# Substitutions in a minibinder against a bacterial signal transduction protein

Target, a bacterial signal transduction protein: MLAKEIMNKIVTAATRKTNGRDLSVKLLSGMYSGLPVVDEGKVVGVVTEFDLLKAVKEGKDLQHIFAEDIMTKEPICVEEDTHVEEIIKKMTEHNIIRVPVVRKGTLIGVISRCDVLNSLIQPGFVTFYGD

Starting minibinder: SPPSSSFYFDEDEEEAFRPALELADALLDEVEEEGASAEDAEEAFQEAKRRLKARLPGYSDDAILLLLLIVFKERNGGNLDFFARILQ

Here is the predicted structure of the unmutated complex.
């Protein structure tokens, strides 16, 4: 089972120059705690509600901070042909709930823990574990 | 309530804001129990905002707003029109 086969292709993303106000609208209206940040379609970071809270508590102005200023750079991603077992390993090792899926750095989808769980209970991918 | 999803699971960062988030949640409960705006979520939000500002004088207006919007989202779900209007 590959990342491209289980991923959600409908992804809300921010750009480097998305300001804190627009980031807040995207996060809050979409019920997301975080967004991938892209530059010409390529993933360059991730930004969260807590990145925003930290910045504004430090006295920065929501309208004058940008995603590139507060984002986590070099985010954990998976390639489109990454196997589910490796996705599980990355999620566990890095304590993450969602990962961007990329094709040569370009954002093509997102995989959540729920997407992984659903892939494991599908008939074509279920193995007997001796329970 | 629906679980909030995150790209990263950062307990230290969440813990730093937990007391402020809990206070915002408690103030929304207070306003709702008083019946100030059972029919208008925006009125309840604006009253809770006034009370939270008084309790967190070291927080900027943007920080107060964002704290309440995060809590409001957890209670009421996503609402583009409401959040866009409040954040204008």
């Amino acid at each position: 089972m590959l990342a491209k086969e289980i991923m959600n292709k409908i992804v809300t993303a921010a750009t480097r120059k998305t300001n804190g106000r627009d980031l807040s609208v995207k996060l809050l209206s979409g019920m997301y705690s975080g967004l991938p940040v892209v530059d010409e379609g390529k993933v360059v970071g991730v930004v969260t509600e807590f990145d925003l809270l930290k910045a504004v508590k430090e006295g920065k102005d929501l309208q004058h901070i940008f995603a590139e200023d507060i984002m986590t750079k070099e985010p954990i991603c998976v390639e489109e042909d990454t196997h589910v077992e490796e996705i599980i390993k990355k999620m566990t090792e890095h304590n993450i709930i969602r990962v961007p899926v990329v094709r040569k750095g370009t954002l093509i989808g997102v995989i959540s823990r729920c997407d992984v769980l659903n892939s494991l209970i599908q008939p074509g991918f279920v193995t007997f574990y001796g329970d | 309530s629906p679980p909030s999803s995150s790209f990263y699971f950062d307990e230290d960062e969440e813990e730093a804001f937990r007391p402020a988030l809990e206070l915002a949640d408690a103030l929304l409960d207070e306003v709702e129990e008083e019946g100030a705006s059972a029919e208008d979520a925006e009125e309840a939000f604006q009253e809770a905002k006034r009370r939270l500002k008084a309790r967190l004088p070291g927080y900027s207006d943007d920080a107060i707003l964002l704290l309440l919007l995060i809590v409001f989202k957890e209670r009421n779900g996503g609402n583009l029109d409401f959040f866009a209007r409040i954040l204008q």

Every structure here, and every gain, loss or neutral effect, is computed rather than measured.

## Helix 3 and the C-terminal region

Problem 1. What does Gly78→Pro do in the binder loop after helix 3?

Solution. It gives a predicted gain and becomes the running best. Glycine only grazes target Leu28, Ser29 and Met31, whereas proline packs against Ser29 and Met31. Binder Lys73 trades its Met31 contact for hydrogen bonds to the target's Leu27 and Gly30 backbone. Proline's ring may both add surface and stiffen the loop.

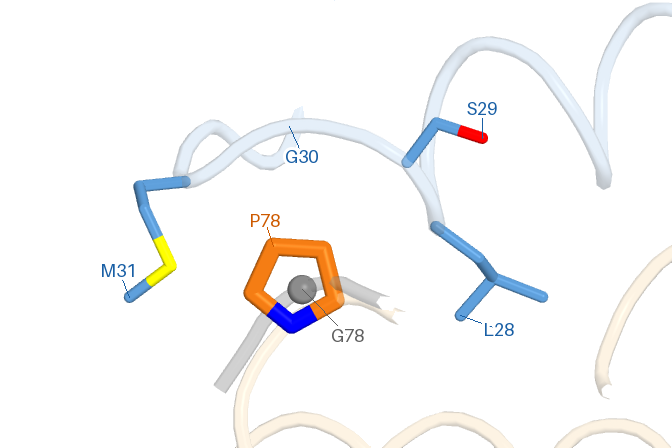
Gly78→Pro beside target Leu28 to Met31, with the old side chain gray, the new orange and target residues blue. Throughout, dashed lines are the polar contacts of just the one model drawn; the discussion ignores those that don't recur across predictions.

Problem 2. How does the binder fare with Leu69→Lys in helix 3 and Gln88→Ile at its C-terminus?

Solution. It scores far below the running best, and no reliable pose emerges. Leu69 rests on target Leu28, while Gln88 only brushes target Arg21. A charge beside Leu28 may be costly, but neither substitution is tested alone.

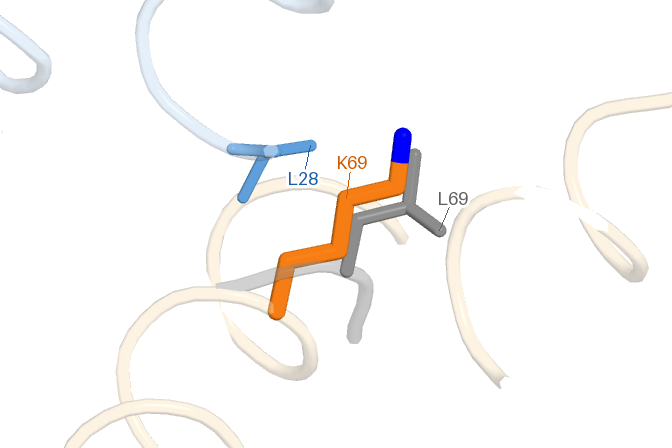
Leu69→Lys near target Leu28.

Problem 3. What follows from Ile70→Ser in helix 3, with Gln88→Glu?

Solution. Predicted affinity decreases. Ile70 packs against target Glu49 and Leu53; serine hydrogen-bonds to Glu49 but leaves Leu53. Position 88 remains marginal, so lost nonpolar packing is the likelier cause.

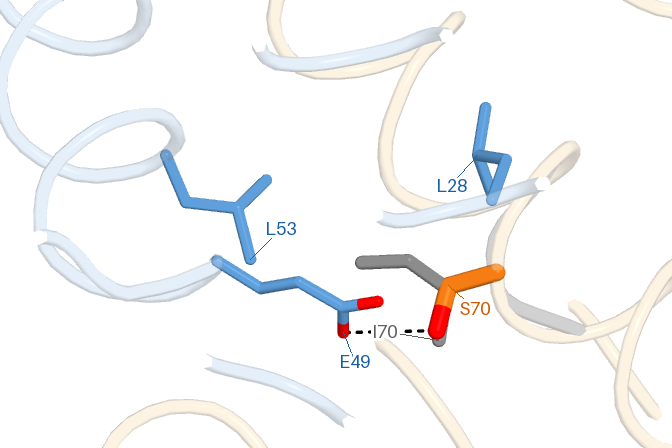
Ile70→Ser with target Leu28, Glu49 and Leu53.

Problem 4. Can helix 3 take Leu66→Phe and Lys73→Tyr?

Solution. The predicted loss is large, with no dependable pose. Leu66 sits against target Leu52, Leu53, Val56 and Leu62. Lys73 forms a salt bridge with target Glu49 and hydrogen-bonds to the backbone of Leu27, Gly30 and Tyr32. Crowding at 66, lost charge at 73, or both could be responsible.

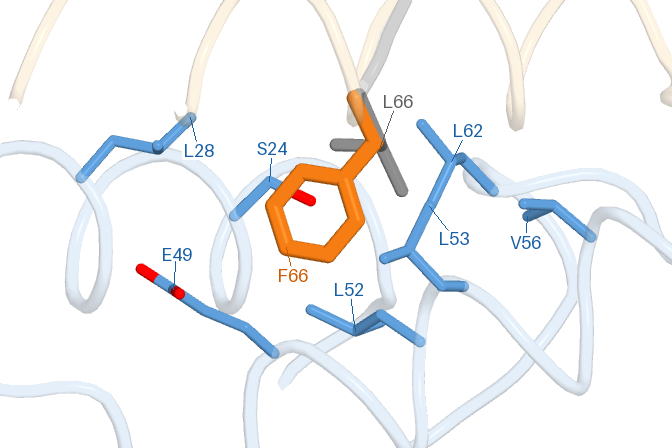
Leu66→Phe, laid onto the earlier pose, near target Leu52, Leu53, Val56 and Leu62.

## The N-terminal loop and the helical contacts

Problem 5. What does Phe9→Arg do in the binder's N-terminal loop?

Solution. It is predicted to be neutral and is not kept. Phe9 packs on target Asn95 and shares a backbone hydrogen bond with it. Arginine hardly reaches Asn95, suggesting the ring contributes little.

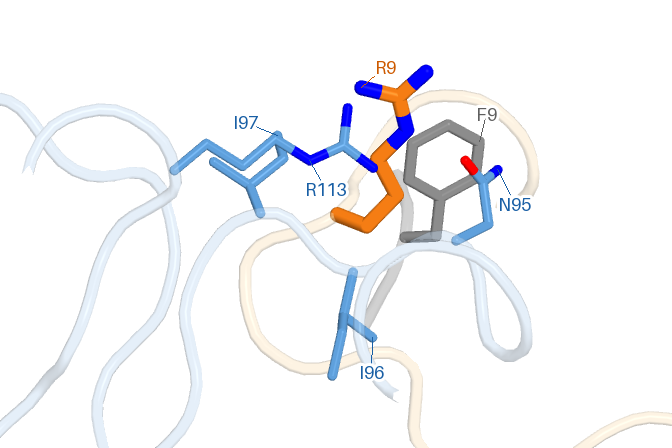
Phe9→Arg with target Asn95, Ile96, Ile97 and Arg113.

Problem 6. How do Lys73→Glu and Gln88→His affect the binder?

Solution. The modelled interaction gets much weaker, and the pose becomes uncertain. Glutamate would put a negative charge beside target Glu49 and cannot replace lysine's hydrogen bonds to backbone carbonyls. That probably matters more than the change at peripheral position 88.

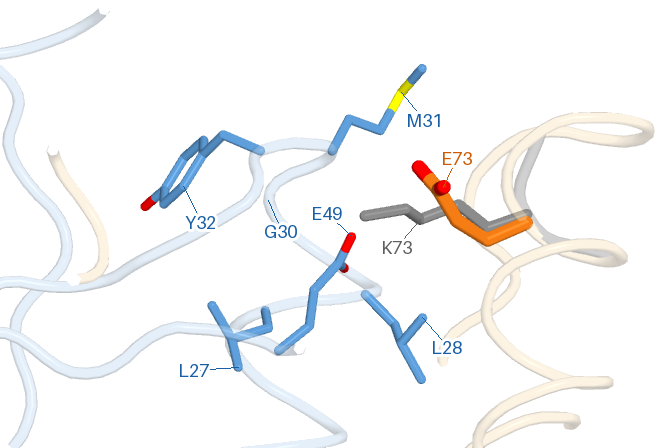
Lys73→Glu near target Leu27, Gly30, Tyr32 and Glu49.

Problem 7. What if Phe9→Arg comes with Leu87→Val in helix 4?

Solution. This is a predicted loss. Arg9 keeps the backbone bond to target Asn95. The shorter Val87 packs on target Arg21 and Val25 but loses Leu87's Ser24 contact and backbone bond to Arg21. Since Arg9 alone is neutral, valine is the likely cause.

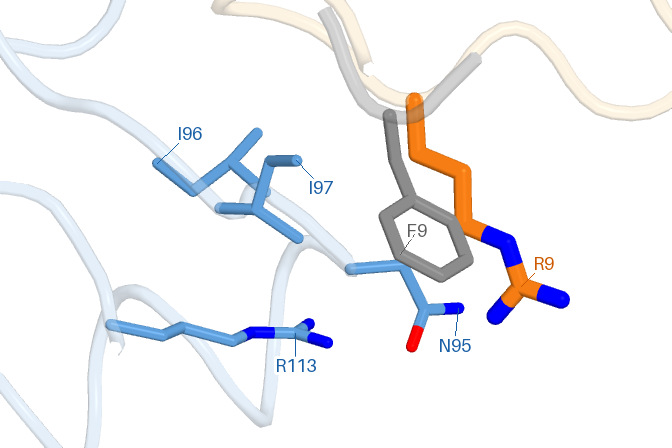
Phe9→Arg near target Asn95 and Ile97.

Problem 8. How does Phe9→Gln fare with Ala63→Leu in helix 3?

Solution. Predicted affinity increases, and both enter the running best. Gln9 packs on and hydrogen-bonds to target Asn95. Ala63 touches target Val56 and Lys57, whereas leucine reaches Leu53 and Lys57. Binder Tyr59, Ser60 and Asp62 lose contacts nearby. Fuller nonpolar packing may compensate, though neither substitution is isolated.

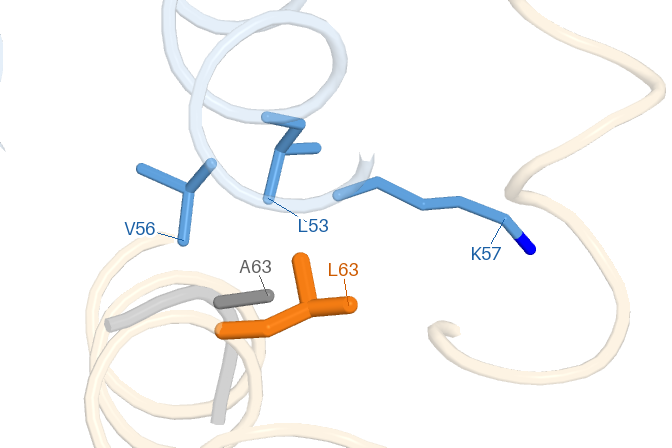
Ala63→Leu with target Leu53, Val56 and Lys57.

Problem 9. What comes of Glu13→Leu in helix 1, with Pro78→Tyr?

Solution. The pair is predicted to be strongly deleterious. Leu13 packs on target Phe50 and Lys54 and avoids glutamate's repulsion with Asp51, but gives up its salt bridge to Lys54. Tyr78 retains target Ser29 and Met31 while losing Gly30 and proline's rigidity. Either could explain the drop.

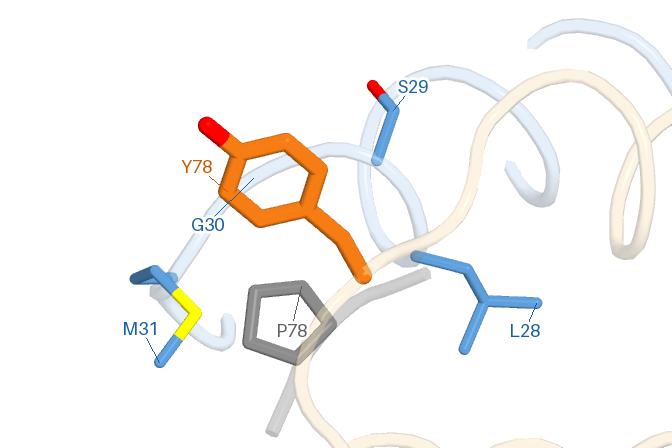
Pro78→Tyr beside target Ser29, Gly30 and Met31.

Problem 10. What do the binder loop substitutions Pro3→Leu and Ser60→Thr do?

Solution. The variant scores level with the running best and is set aside. Neither residue at 3 makes lasting contact, and threonine, like serine, only skims target Val56.

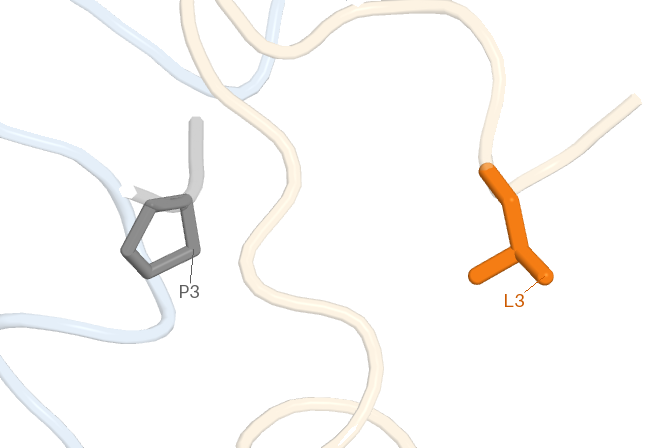
Pro3→Leu, with the old binder laid onto the new pose and no target residue close enough to draw.

Problem 11. What is the effect of Leu63→Gln alone?

Solution. Predicted affinity falls sharply. Glutamine packs on target Val56 and Lys57, but replaces leucine's packing on Leu53 with a hydrogen bond to its backbone. Even new contacts from binder Asp62 do not compensate, suggesting this patch favors a nonpolar side chain.

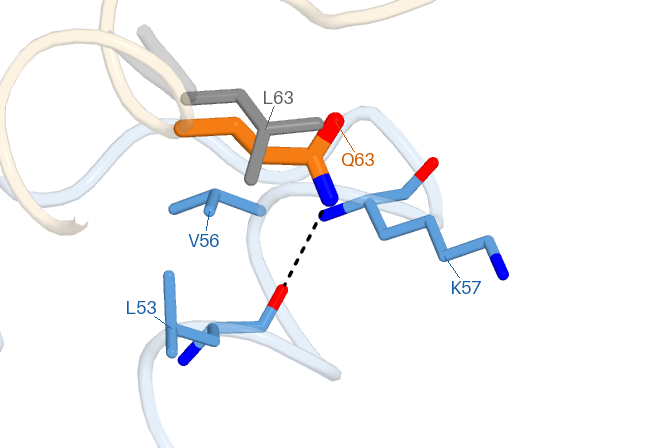
Leu63→Gln with target Leu53, Val56 and Lys57.

## The N-terminal loop and helix 1

Problem 12. How does the binder loop respond to Ser6→Pro?

Solution. The predicted effect is neutral, so serine stays. It lightly touches target Ile96, Ile97 and Arg98, while proline packs on Thr72. Binder Gln9 gains contacts with target Asn95 and Ile97, without evident benefit.

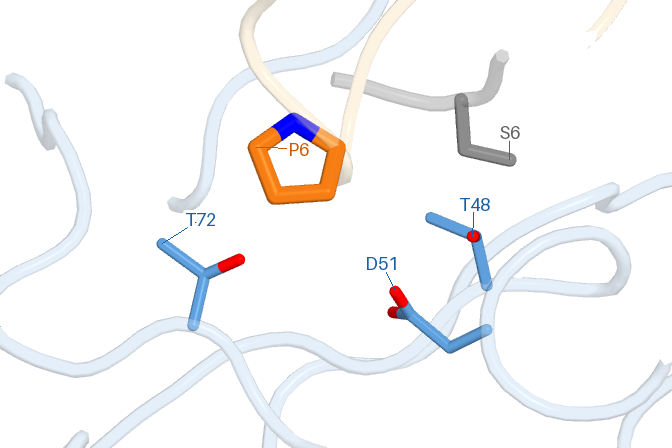
Ser6→Pro near target Thr48, Asp51 and Thr72, with the old binder laid onto the new pose.

Problem 13. What happens with Phe7→Ile and Tyr59→Leu, both in binder loops?

Solution. The modelled interaction weakens. Phe7 nestles among target Gly34, Leu35, Pro36, Val46, Arg98, Val99 and Pro100; isoleucine keeps only Arg98. Position 59 loses just a glancing contact with target Lys57, so the missing ring at 7 probably dominates.

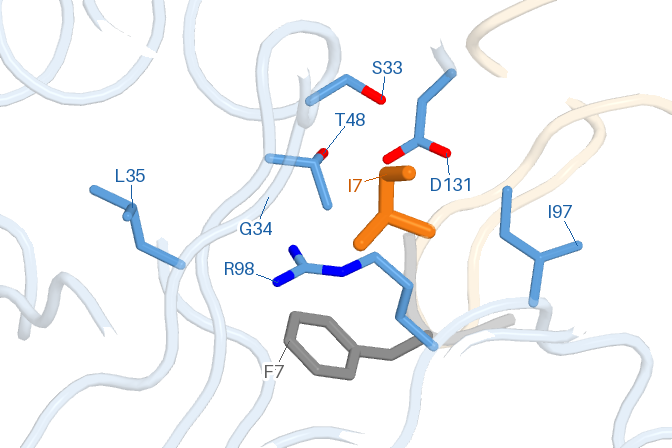
Phe7→Ile near target Gly34, Leu35 and Arg98.

Problem 14. What about Phe7→Gln with Glu14→Leu in helix 1?

Solution. This scores below the running best. Gln7 keeps target Val46 but shifts to Pro75 and Ile76, hydrogen-bonding to the latter's backbone. Leu14 packs on target Phe50 as glutamate does, while binder Glu13 and Phe17 lose their hold on Lys54. Vacating Phe7's pocket is again a plausible cause.

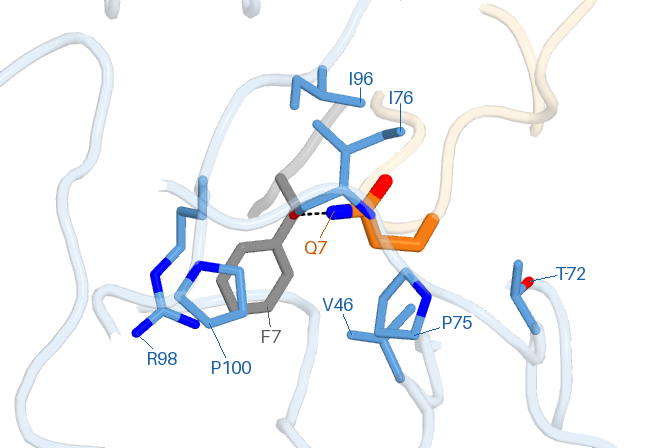
Phe7→Gln near target Val46, Pro75 and Ile76, with the old binder laid onto the new pose.

## The interface rim and helix 3

Problem 15. How do Pro3→Tyr and Leu69→Ala change the binder's standing?

Solution. They bring a large predicted gain and join the running best. Tyr3 just brushes target Ser33, where proline has no steady contact. Ala69 still packs on target Leu28, and binder Asn79 gains a backbone hydrogen bond with Leu28. The smaller side chain may let that loop settle closer, but these modest contact changes neither explain the gain's size nor assign the credit.

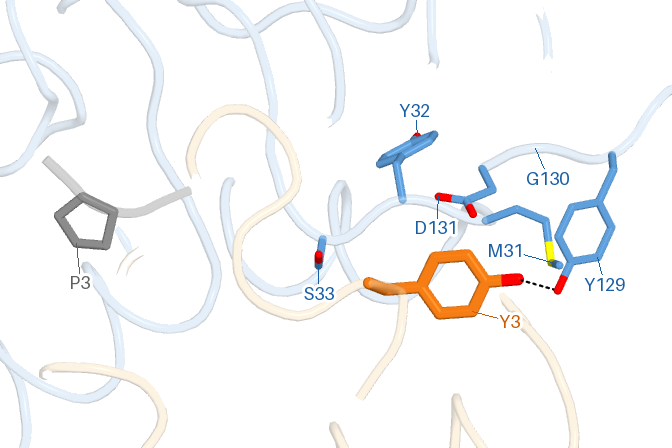
Pro3→Tyr near target Tyr32 and Ser33, with the old binder laid onto the new pose.

Problem 16. What does Glu13→Gln do in helix 1?

Solution. Predicted affinity holds steady, and glutamate is retained. Both residues pack on target Phe50. Glutamine removes the repulsion with target Asp51, which apparently costs little.

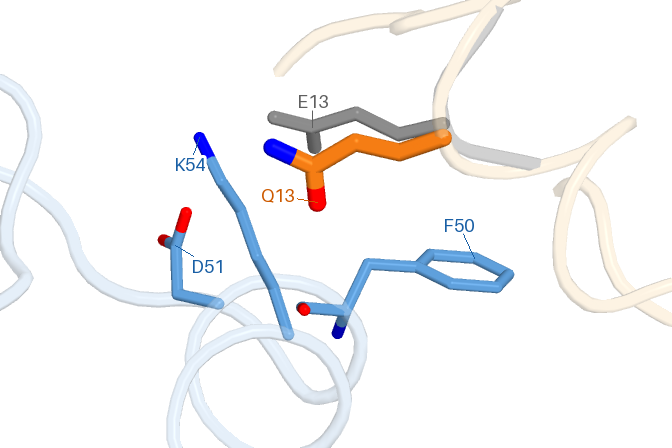
Glu13→Gln with target Phe50, Asp51 and Lys54.

Problem 17. How do Asp10→Lys and Glu11→Val fare at the start of helix 1?

Solution. They are predicted to be neutral and are not adopted. Neither position steadily contacts the target, before or after. Binder Leu87 picks up target Leu28, to no clear effect.

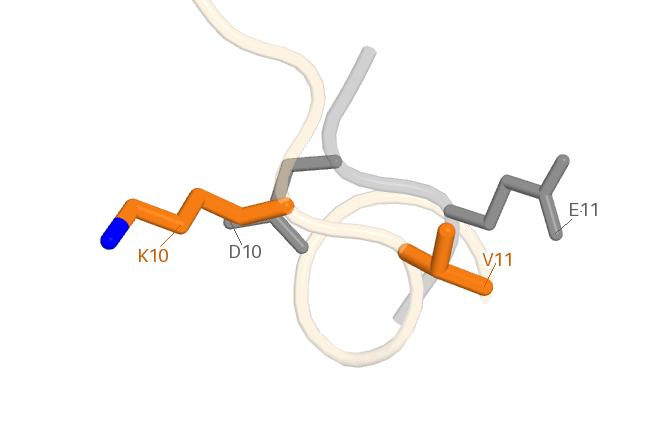
Asp10→Lys and Glu11→Val, with no target residue close enough to draw.

Problem 18. What results from Lys73→Arg in helix 3?

Solution. The modelled interaction is about as strong, and lysine stays. Arginine preserves the salt bridge to target Glu49, the Leu28 packing and the Leu27 backbone bond, swaps Tyr32's backbone for Gly30's, and adds Met31. Binder Asn79 loses its bond to Leu28. Either positive side chain seems to serve.

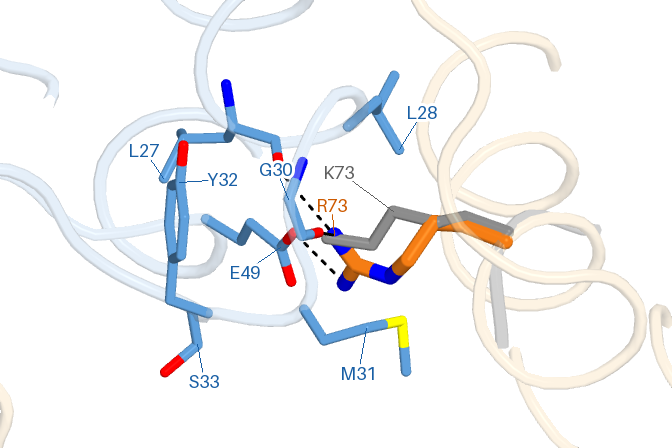
Lys73→Arg with target Leu27, Gly30, Tyr32 and Glu49.

## What the target wants from a binder

The overall best comes from trial 15 and carries Pro3→Tyr, Phe9→Gln, Ala63→Leu, Leu69→Ala and Gly78→Pro. It scores far above the start, with a confidently predicted interface.

Its sequence: SPYSSSFYQDEDEEEAFRPALELADALLDEVEEEGASAEDAEEAFQEAKRRLKARLPGYSDDLILLLLAIVFKERNGPNLDFFARILQ

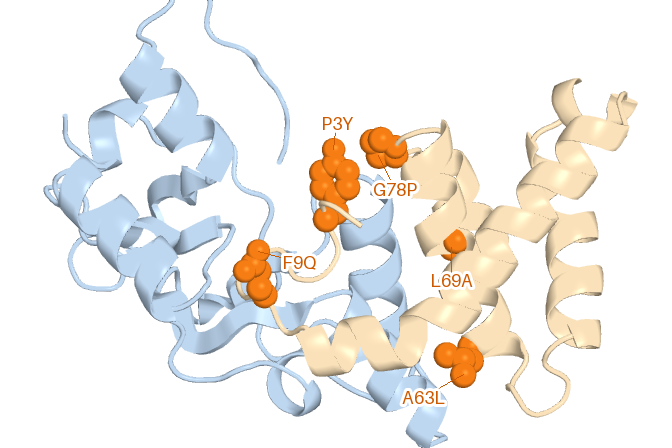
The final complex, with the target pale blue, the binder pale orange and side chains that differ from the start as orange spheres.

The predictions favor nonpolar binder residues over target Leu53 and Val56: Leu63, Leu66 and Ile70, alongside the untested Phe17 and Leu67. They favor aromatic Phe7 in the pocket around target Pro36 and Val46, and lysine or arginine at 73 facing target Glu49 and nearby backbone carbonyls. Along target Ser24 to Met31, they favor Pro78 and Leu87, and a small Ala69, at least together with Tyr3. Binder positions 6, 9, 10, 11 and 60 appear more forgiving.

The predictions argue against polar replacements at 63 and 70, even ones that add a hydrogen bond. With less certainty, since these changes come in pairs, they also disfavor removing the ring at 7, enlarging Leu66, placing lysine at 69, or giving up the positive charge at 73.